Engineer: The target is a nucleotidyltransferase domain-containing protein from Caldicellulosiruptor.

Target sequence: MKVETKKFGIEEEILDKIIEILKKYKQVKKACIFGSRARGDHKKASDVDICIWLEDDSENPIYKIEDELEEVNTILLFDIVAFNSITKESLKESIVKEGAVIYERENSREV

Starting minibinder: SAKDDRLDREYKEAIVELQESIADAKNKIRSKGSASEDDREDLAKLKSLLARRIVKYGKFLRKMAQQ

Co-folded model of the target and the binder:
Amino acid sequence: MKVETKKFGIEEEILDKIIEILKKYKQVKKACIFGSRARGDHKKASDVDICIWLEDDSENPIYKIEDELEEVNTILLFDIVAFNSITKESLKESIVKEGAVIYERENSREV
Amino acid sequence: SAKDDRLDREYKEAIVELQESIADAKNKIRSKGSASEDDREDLAKLKSLLARRIVKYGKFLRKMAQQ
């Protein structure tokens, strides 16, 4: 029996697939996991809460991302939100405080 | 296949776990006599997760039948 060291209670293979999908959408600047899986108090059946930050004035890819994530061979359910679409300030604050960045598009030049 | 059998069991277990969590959430509200905003949000989220899991399980079963 192998010991699985999983980030957020997600198998590393599945996390890699999530990141691969996000990388396909150039309008996605950054993504984090938040909620119970970021806090470490999730249950086996908990969803995976993902927040994405989009380029300004870009077409929102969230439904395409959701469709691709649903095809990953896992029982996990994904809940994707775009940060600027969130209307509850308390949720934005929780994401900033608790969110764990899993993907950030690299700038070709330091600011 | 053995991988499919494992996923099938995991789906069933997750559905049962969600059903139990929903029952517990309802009982918590009933024992308090009222539902807070957080209580309502928690219950709604659990119900949504259950419904989505059932749909995904149905898709999984159809894929297995199509082999």
């Amino acid at each position: 029996m192998k010991v699985e060291t999983k980030k957020f209670g997600i198998e590393e293979e599945i996390l890699d697939k999530i990141i691969e999908i996000l990388k396909k959408y150039k309008q996605v600047k950054k993504a984090c996991i938040f909620g119970s899986r970021a806090r470490g108090d999730h249950k086996k059946a908990s969803d995976v809460d993902i927040c994405i930050w989009l380029e300004d004035d870009s077409e929102n890819p969230i439904y395409k991302i959701e469709d691709e994530l649903e095809e990953v061979n896992t029982i996990l359910l994904f809940d994707i939100v775009a940060f600027n679409s969130i209307t509850k300030e308390s949720l934005k604050e929780s994401i900033v405080k608790e969110g764990a960045v899993i993907y950030e598009r690299e700038n070709s030049r330091e600011v | 296949s053995a991988k499919d059998d494992r996923l099938d069991r995991e789906y069933k277990e997750a559905i049962v776990e969600l059903q139990e969590s929903i029952a517990d959430a309802k009982n918590k509200i009933r024992s308090k006599g009222s539902a807070s905003e957080d209580d309502r949000e928690d219950l709604a989220k659990l119900k949504s997760l259950l419904a989505r899991r059932i749909v995904k399980y149905g898709k999984f079963l159809r894929k297995m039948a199509q082999q």

Analyst: All structures and binding effects discussed here are predicted rather than measured.

Engineer: The first round mutates the binder with K56->W. What happens?

Analyst: The predicted effect is strongly negative. On the binder's second helix, K56 hydrogen-bonds to the backbone of target T74 and L76 and rests against L77. With tryptophan, no reliable binding arrangement emerges. A rigid ring probably cannot replace lysine's flexible reach to that loop.

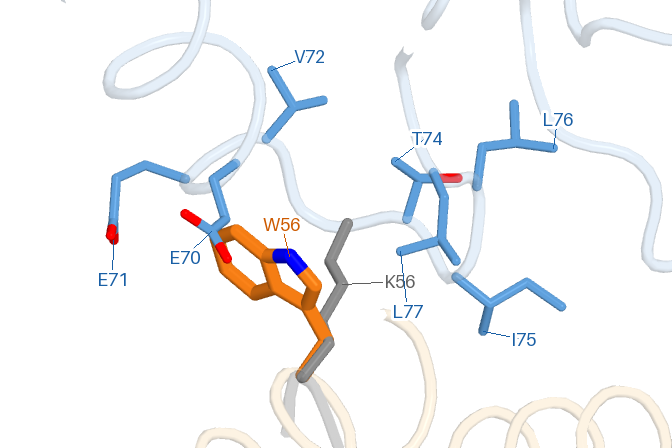
K56->W overlaid on the earlier pose near target T74, L76 and L77, with the old side chain gray, the new one orange and target residues blue. The close-ups each come from a single predicted structure, whose polar contacts are dashed; some don't hold up in repeat predictions, and the text doesn't count them.

Engineer: What about E17->Q + K45->Y?

Analyst: This pair has a negative predicted effect. E17, on the first helix, lies against target A45, while binder K45 forms a salt bridge with target D47. The variant's placement is uncertain. Removing the charges may matter, but neither mutation can be blamed individually.

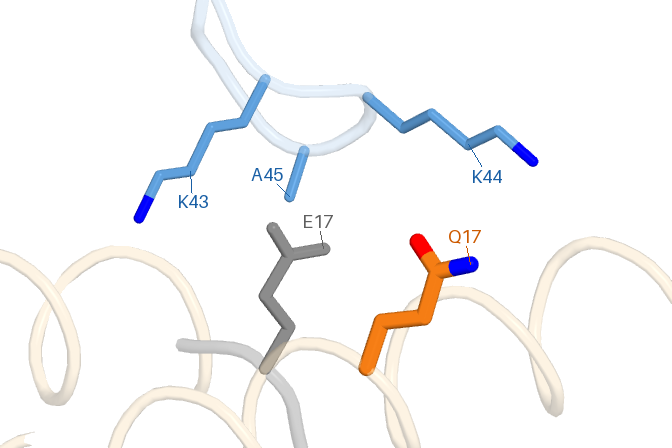
E17->Q beside target K43, K44 and A45.

Engineer: And R53->F?

Analyst: The predicted effect is positive, making this the baseline. Arginine touches target L77 and hydrogen-bonds to the backbone of A45 and I75. Phenylalanine gives up those bonds but packs against all three residues. Their nonpolar side chains plausibly favor an uncharged neighbor.

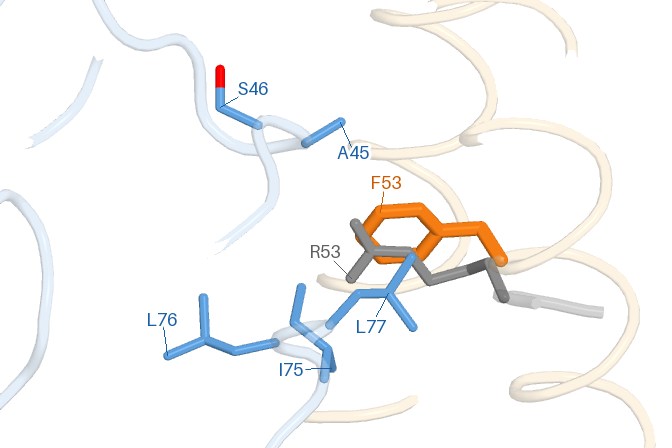
R53->F among target A45, I75 and L77.

Engineer: How does K28->H + R30->K fare?

Analyst: Its predicted effect is neutral. Both positions are on the first helix and make no lasting target contact before or after.

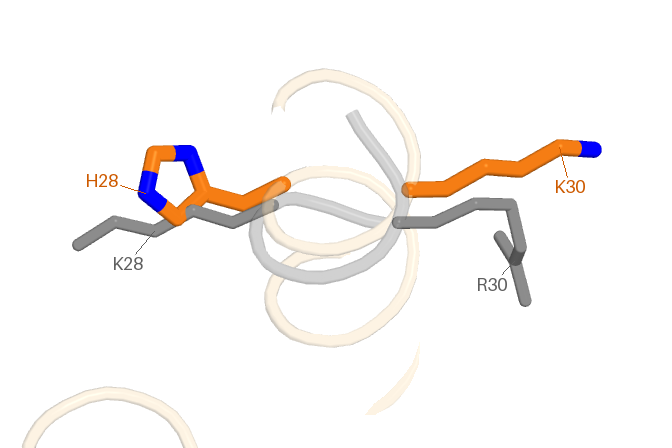
K28->H + R30->K, with no target residue near enough to show.

Engineer: Next comes K3->L + K26->I + M64->V.

Analyst: Together they have a positive predicted effect and join the baseline. Position 3 only grazes target N73 with either side chain, and 26 and 64 stay off the interface. The contacts don't explain the gain.

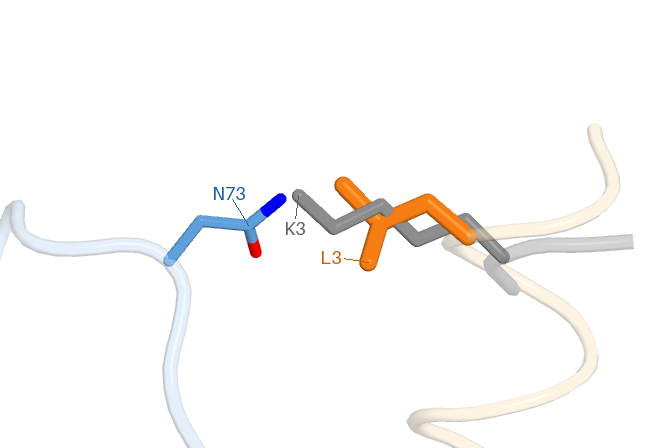
K3->L near target N73.

Engineer: What does Y11->V do?

Analyst: It has a strongly negative predicted effect. Y11 extends from the first helix onto target I75, and with valine the complex cannot be placed with confidence. The short side chain probably fails to cover that hydrophobic residue.

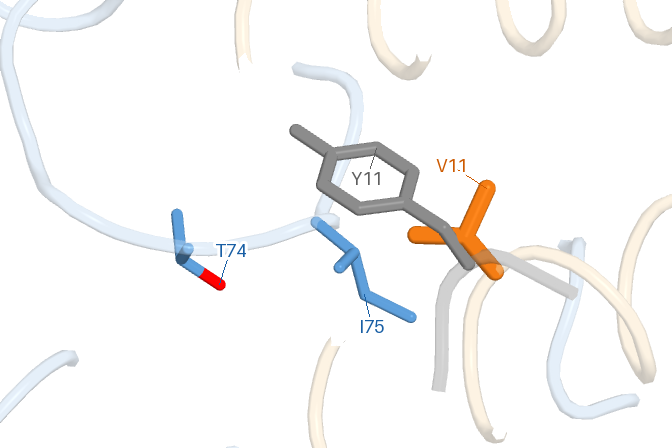
Y11->V beside target T74 and I75.

Engineer: Now L3->Y + A14->M + L18->P?

Analyst: The predicted effect is heavily negative. M14 presses on target A45, I75 and L76, where alanine only brushed the first two. P18 keeps little of leucine's contact with A45, and Y3 loses the faint touch on N73. The binder shifts, gaining contacts through its R6 but losing Y11's hold on I75. Crowding at 14 or proline's disruption of the helix could be responsible.

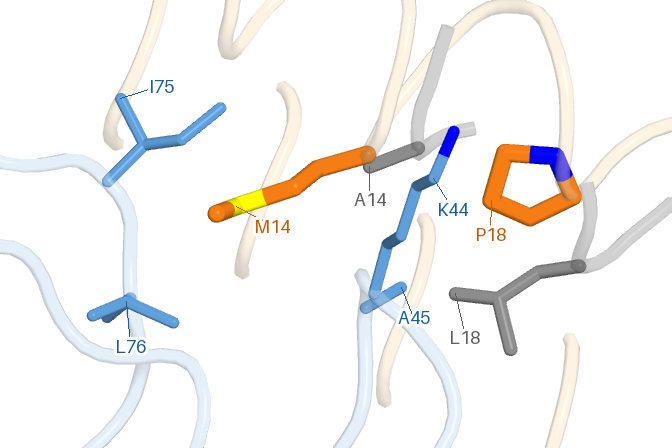
A14->M + L18->P near target A45, I75 and L76.

Engineer: How about E10->D + L18->A?

Analyst: The predicted effect is about neutral. D10 still packs on target K44 and I75, sheds glutamate's like-charge encounter with target E11, and forms a salt bridge with K44. Binder K45 also pairs with target D47. However, A18 nearly loses contact with A45, so gains and losses may cancel.

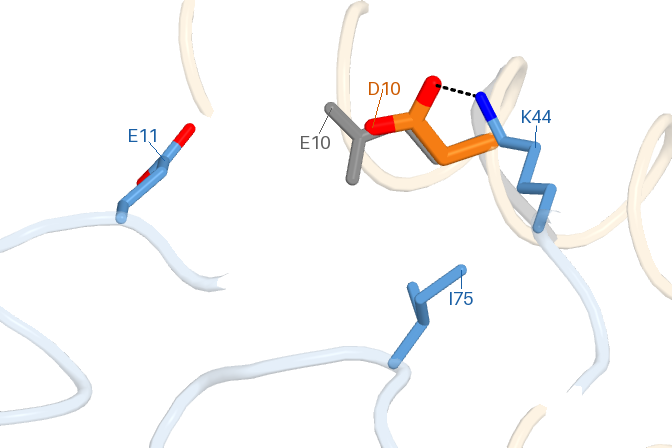
E10->D among target E11, K44 and I75.

Engineer: And A14->Y alone?

Analyst: Here the predicted effect is sharply negative. Tyrosine packs on target K44, A45 and I75, far more contact than alanine makes, but binder E10 loses I75. This suggests the ring wedges into a space where the helix needs to sit close.

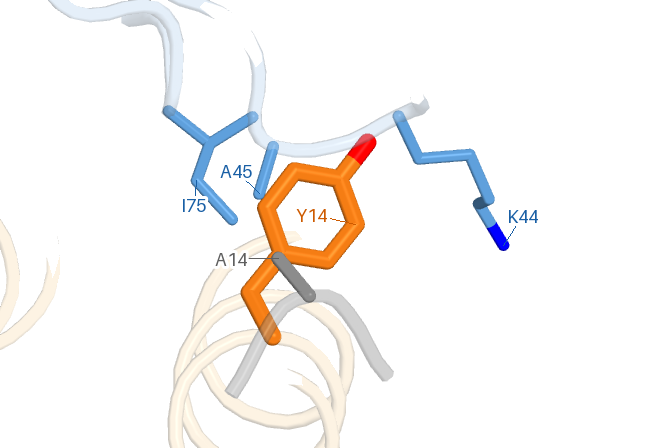
A14->Y against target K44, A45 and I75.

Engineer: What comes of D42->H + F53->Q?

Analyst: A positive predicted effect, and a new baseline. Q53 keeps the contact with target L77 and trades the ring's packing on A45 and I75 for a hydrogen bond to I75's backbone. Binder E17 gains contact with A45, and binder K45 bridges to target D47 and D79. Position 42 makes no steady contact either way, though its share of the gain is unknown.

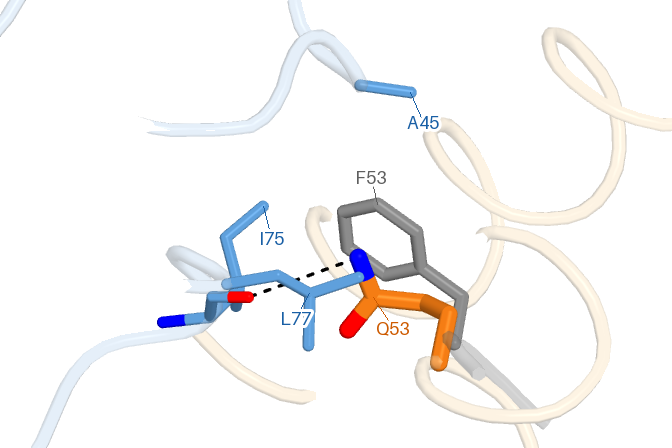
F53->Q near target A45, I75 and L77.

Engineer: What if arginine returns, with Q53->R?

Analyst: The predicted effect is strongly negative. Arginine keeps glutamine's contacts and adds packing and a backbone hydrogen bond at target A45. Yet binder A14 loses A45, and E17 loses target K43. Since both phenylalanine and glutamine outperform it, arginine's length or charge probably suits this site poorly.

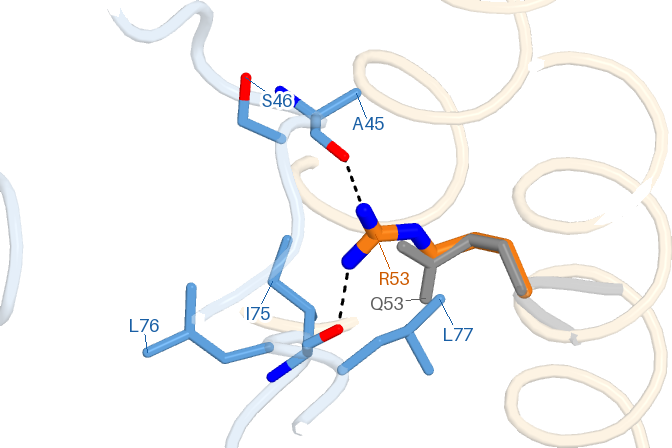
Q53->R near target A45, I75 and L77.

Engineer: Then A14->K + E41->Y?

Analyst: That comes out negative in the predictions. K14 retains alanine's contact with target A45 and adds packing and a backbone hydrogen bond at I75, while position 41 remains uninvolved. Binder K56 gains a bond to L76's backbone, but E17 loses target K43 and K44. Bulk at 14 may again displace neighbors, although this round doesn't isolate it.

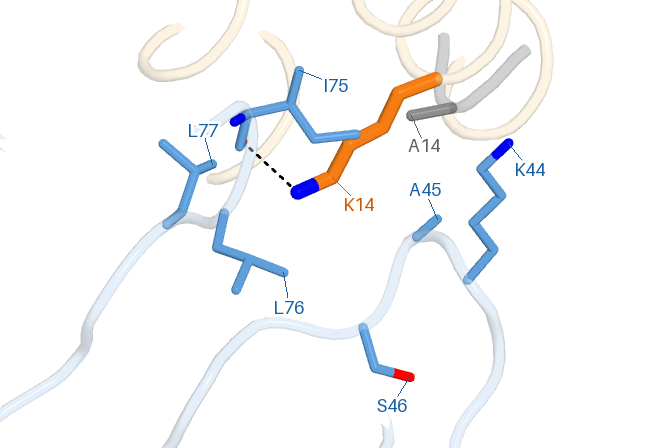
A14->K near target K44, A45 and I75.

Engineer: What about R6->F + E10->G + A14->T?

Analyst: A large negative effect is predicted. F6 cannot form arginine's salt bridge with target E11, and G10 loses K44 and scarcely reaches I75. T14 still touches A45, but binder E17 loses K43 and its bonds to the backbone of K44 and A45. Glycine may also loosen the helix, and any of the three could contribute.

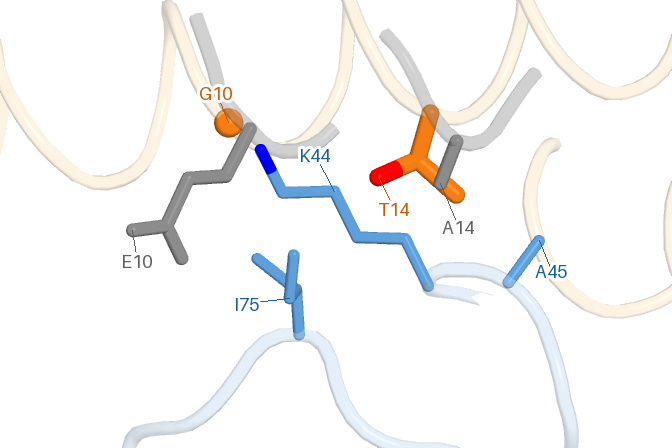
A14->T + E10->G near target K44, A45 and I75.

Engineer: And A23->P?

Analyst: The predicted effect is neutral. Neither residue at this first-helix position engages the target. A salt bridge appears between binder E41 and target K88, without evident benefit.

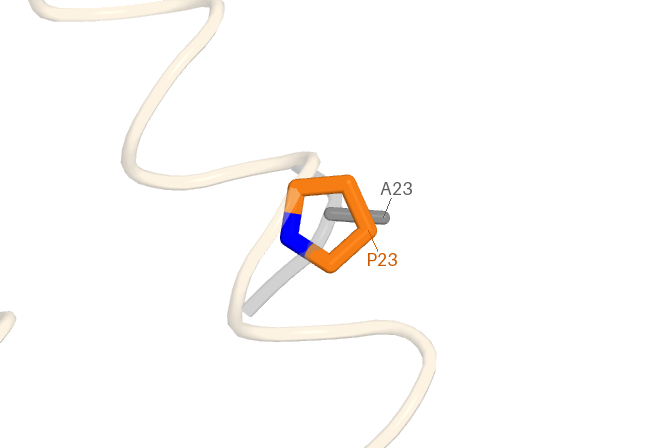
A23->P, with no target residue close enough to draw.

Engineer: Does S31->A matter?

Analyst: The prediction is essentially unchanged. Serine has no steady target contact for alanine to lose, and alanine adds none.

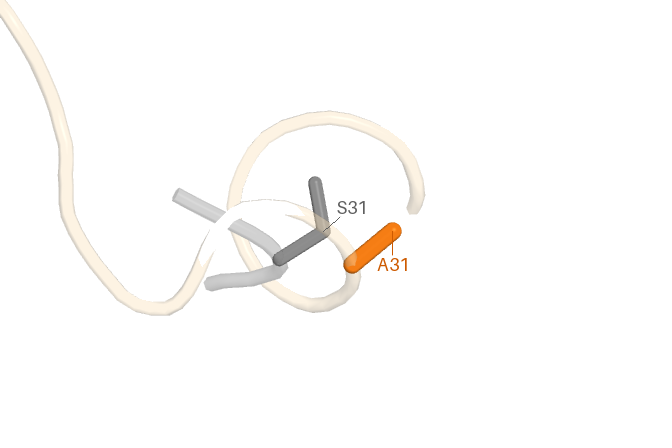
S31->A, with no target residue in view.

Engineer: How does R30->K do by itself?

Analyst: Its predicted effect is negligible. The swap preserves a positive charge away from the interface.

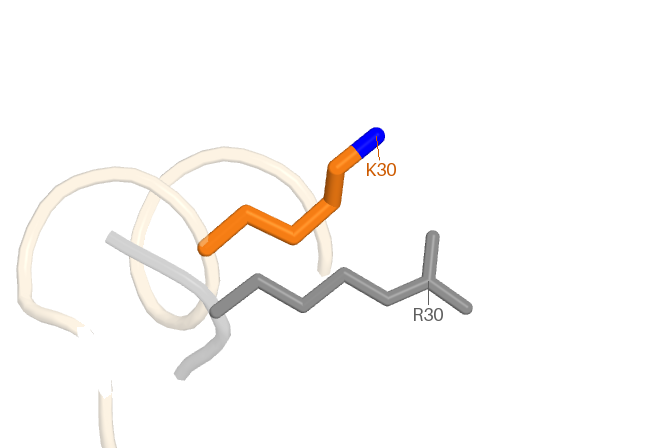
R30->K, with no target residue nearby.

Engineer: And S31->A + K47->Q?

Analyst: Neutral, as predicted effects go. Like position 31, binder position 47 on the second helix has no sustained target contact with either side chain, so the baseline stands.

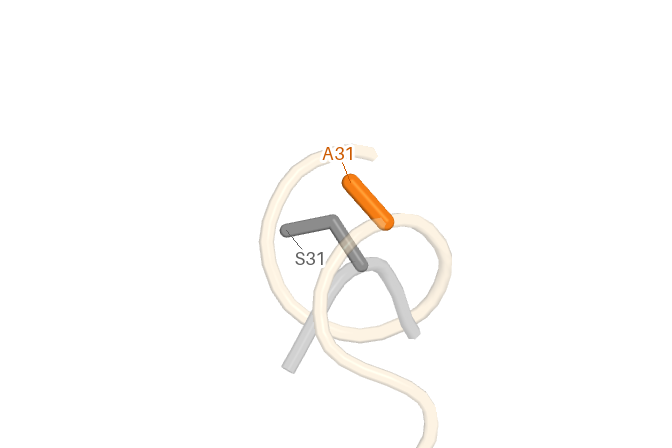
S31->A, with no target residue within drawing range.

Engineer: Which design comes out best overall?

Analyst: The one carrying K3->L + K26->I + D42->H + R53->Q + M64->V. Its predicted binding is far better than the starting design's, and its interface is modelled with confidence.

Final sequence: SALDDRLDREYKEAIVELQESIADAINKIRSKGSASEDDREHLAKLKSLLARQIVKYGKFLRKVAQQ

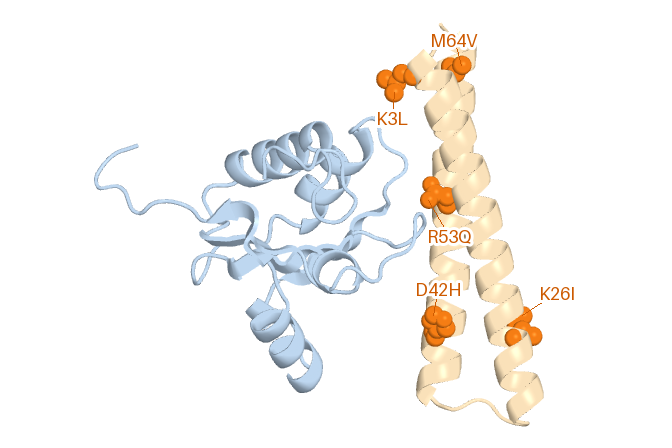
The final complex, with the target pale blue, the binder pale orange and side chains that differ from the start as orange spheres.

Engineer: What does this target want from a binder?

Analyst: The predictions favor two helices gripping the target's loops at K43 to D47 and T74 to L76, along with the adjoining strand. On the first helix, they favor a large side chain like Y11, which covers target I75 and bonds to T74's backbone. Position 14 does best small, as alanine against target A45. Beside it, E17 contacts K43 and bonds to the backbone of K44 and A45.

On the second helix, they favor an uncharged residue at 53, such as glutamine bonding to I75's backbone, and flexible K56 reaching T74's backbone. L49 and R52 pack on target L77, with R52 also bonding to F78's backbone.

Complementary charges surround this core, though their individual value is untested. Binder R6 pairs with target E11, E13 with target K44, K45 with target D47 and D79, R52 with target D79, and K59 with target E70.

The predictions argue against valine at 11, bulk at 14, arginine at 53 and tryptophan at 56. Extra contacts at one position tend not to help when neighboring residues lose theirs.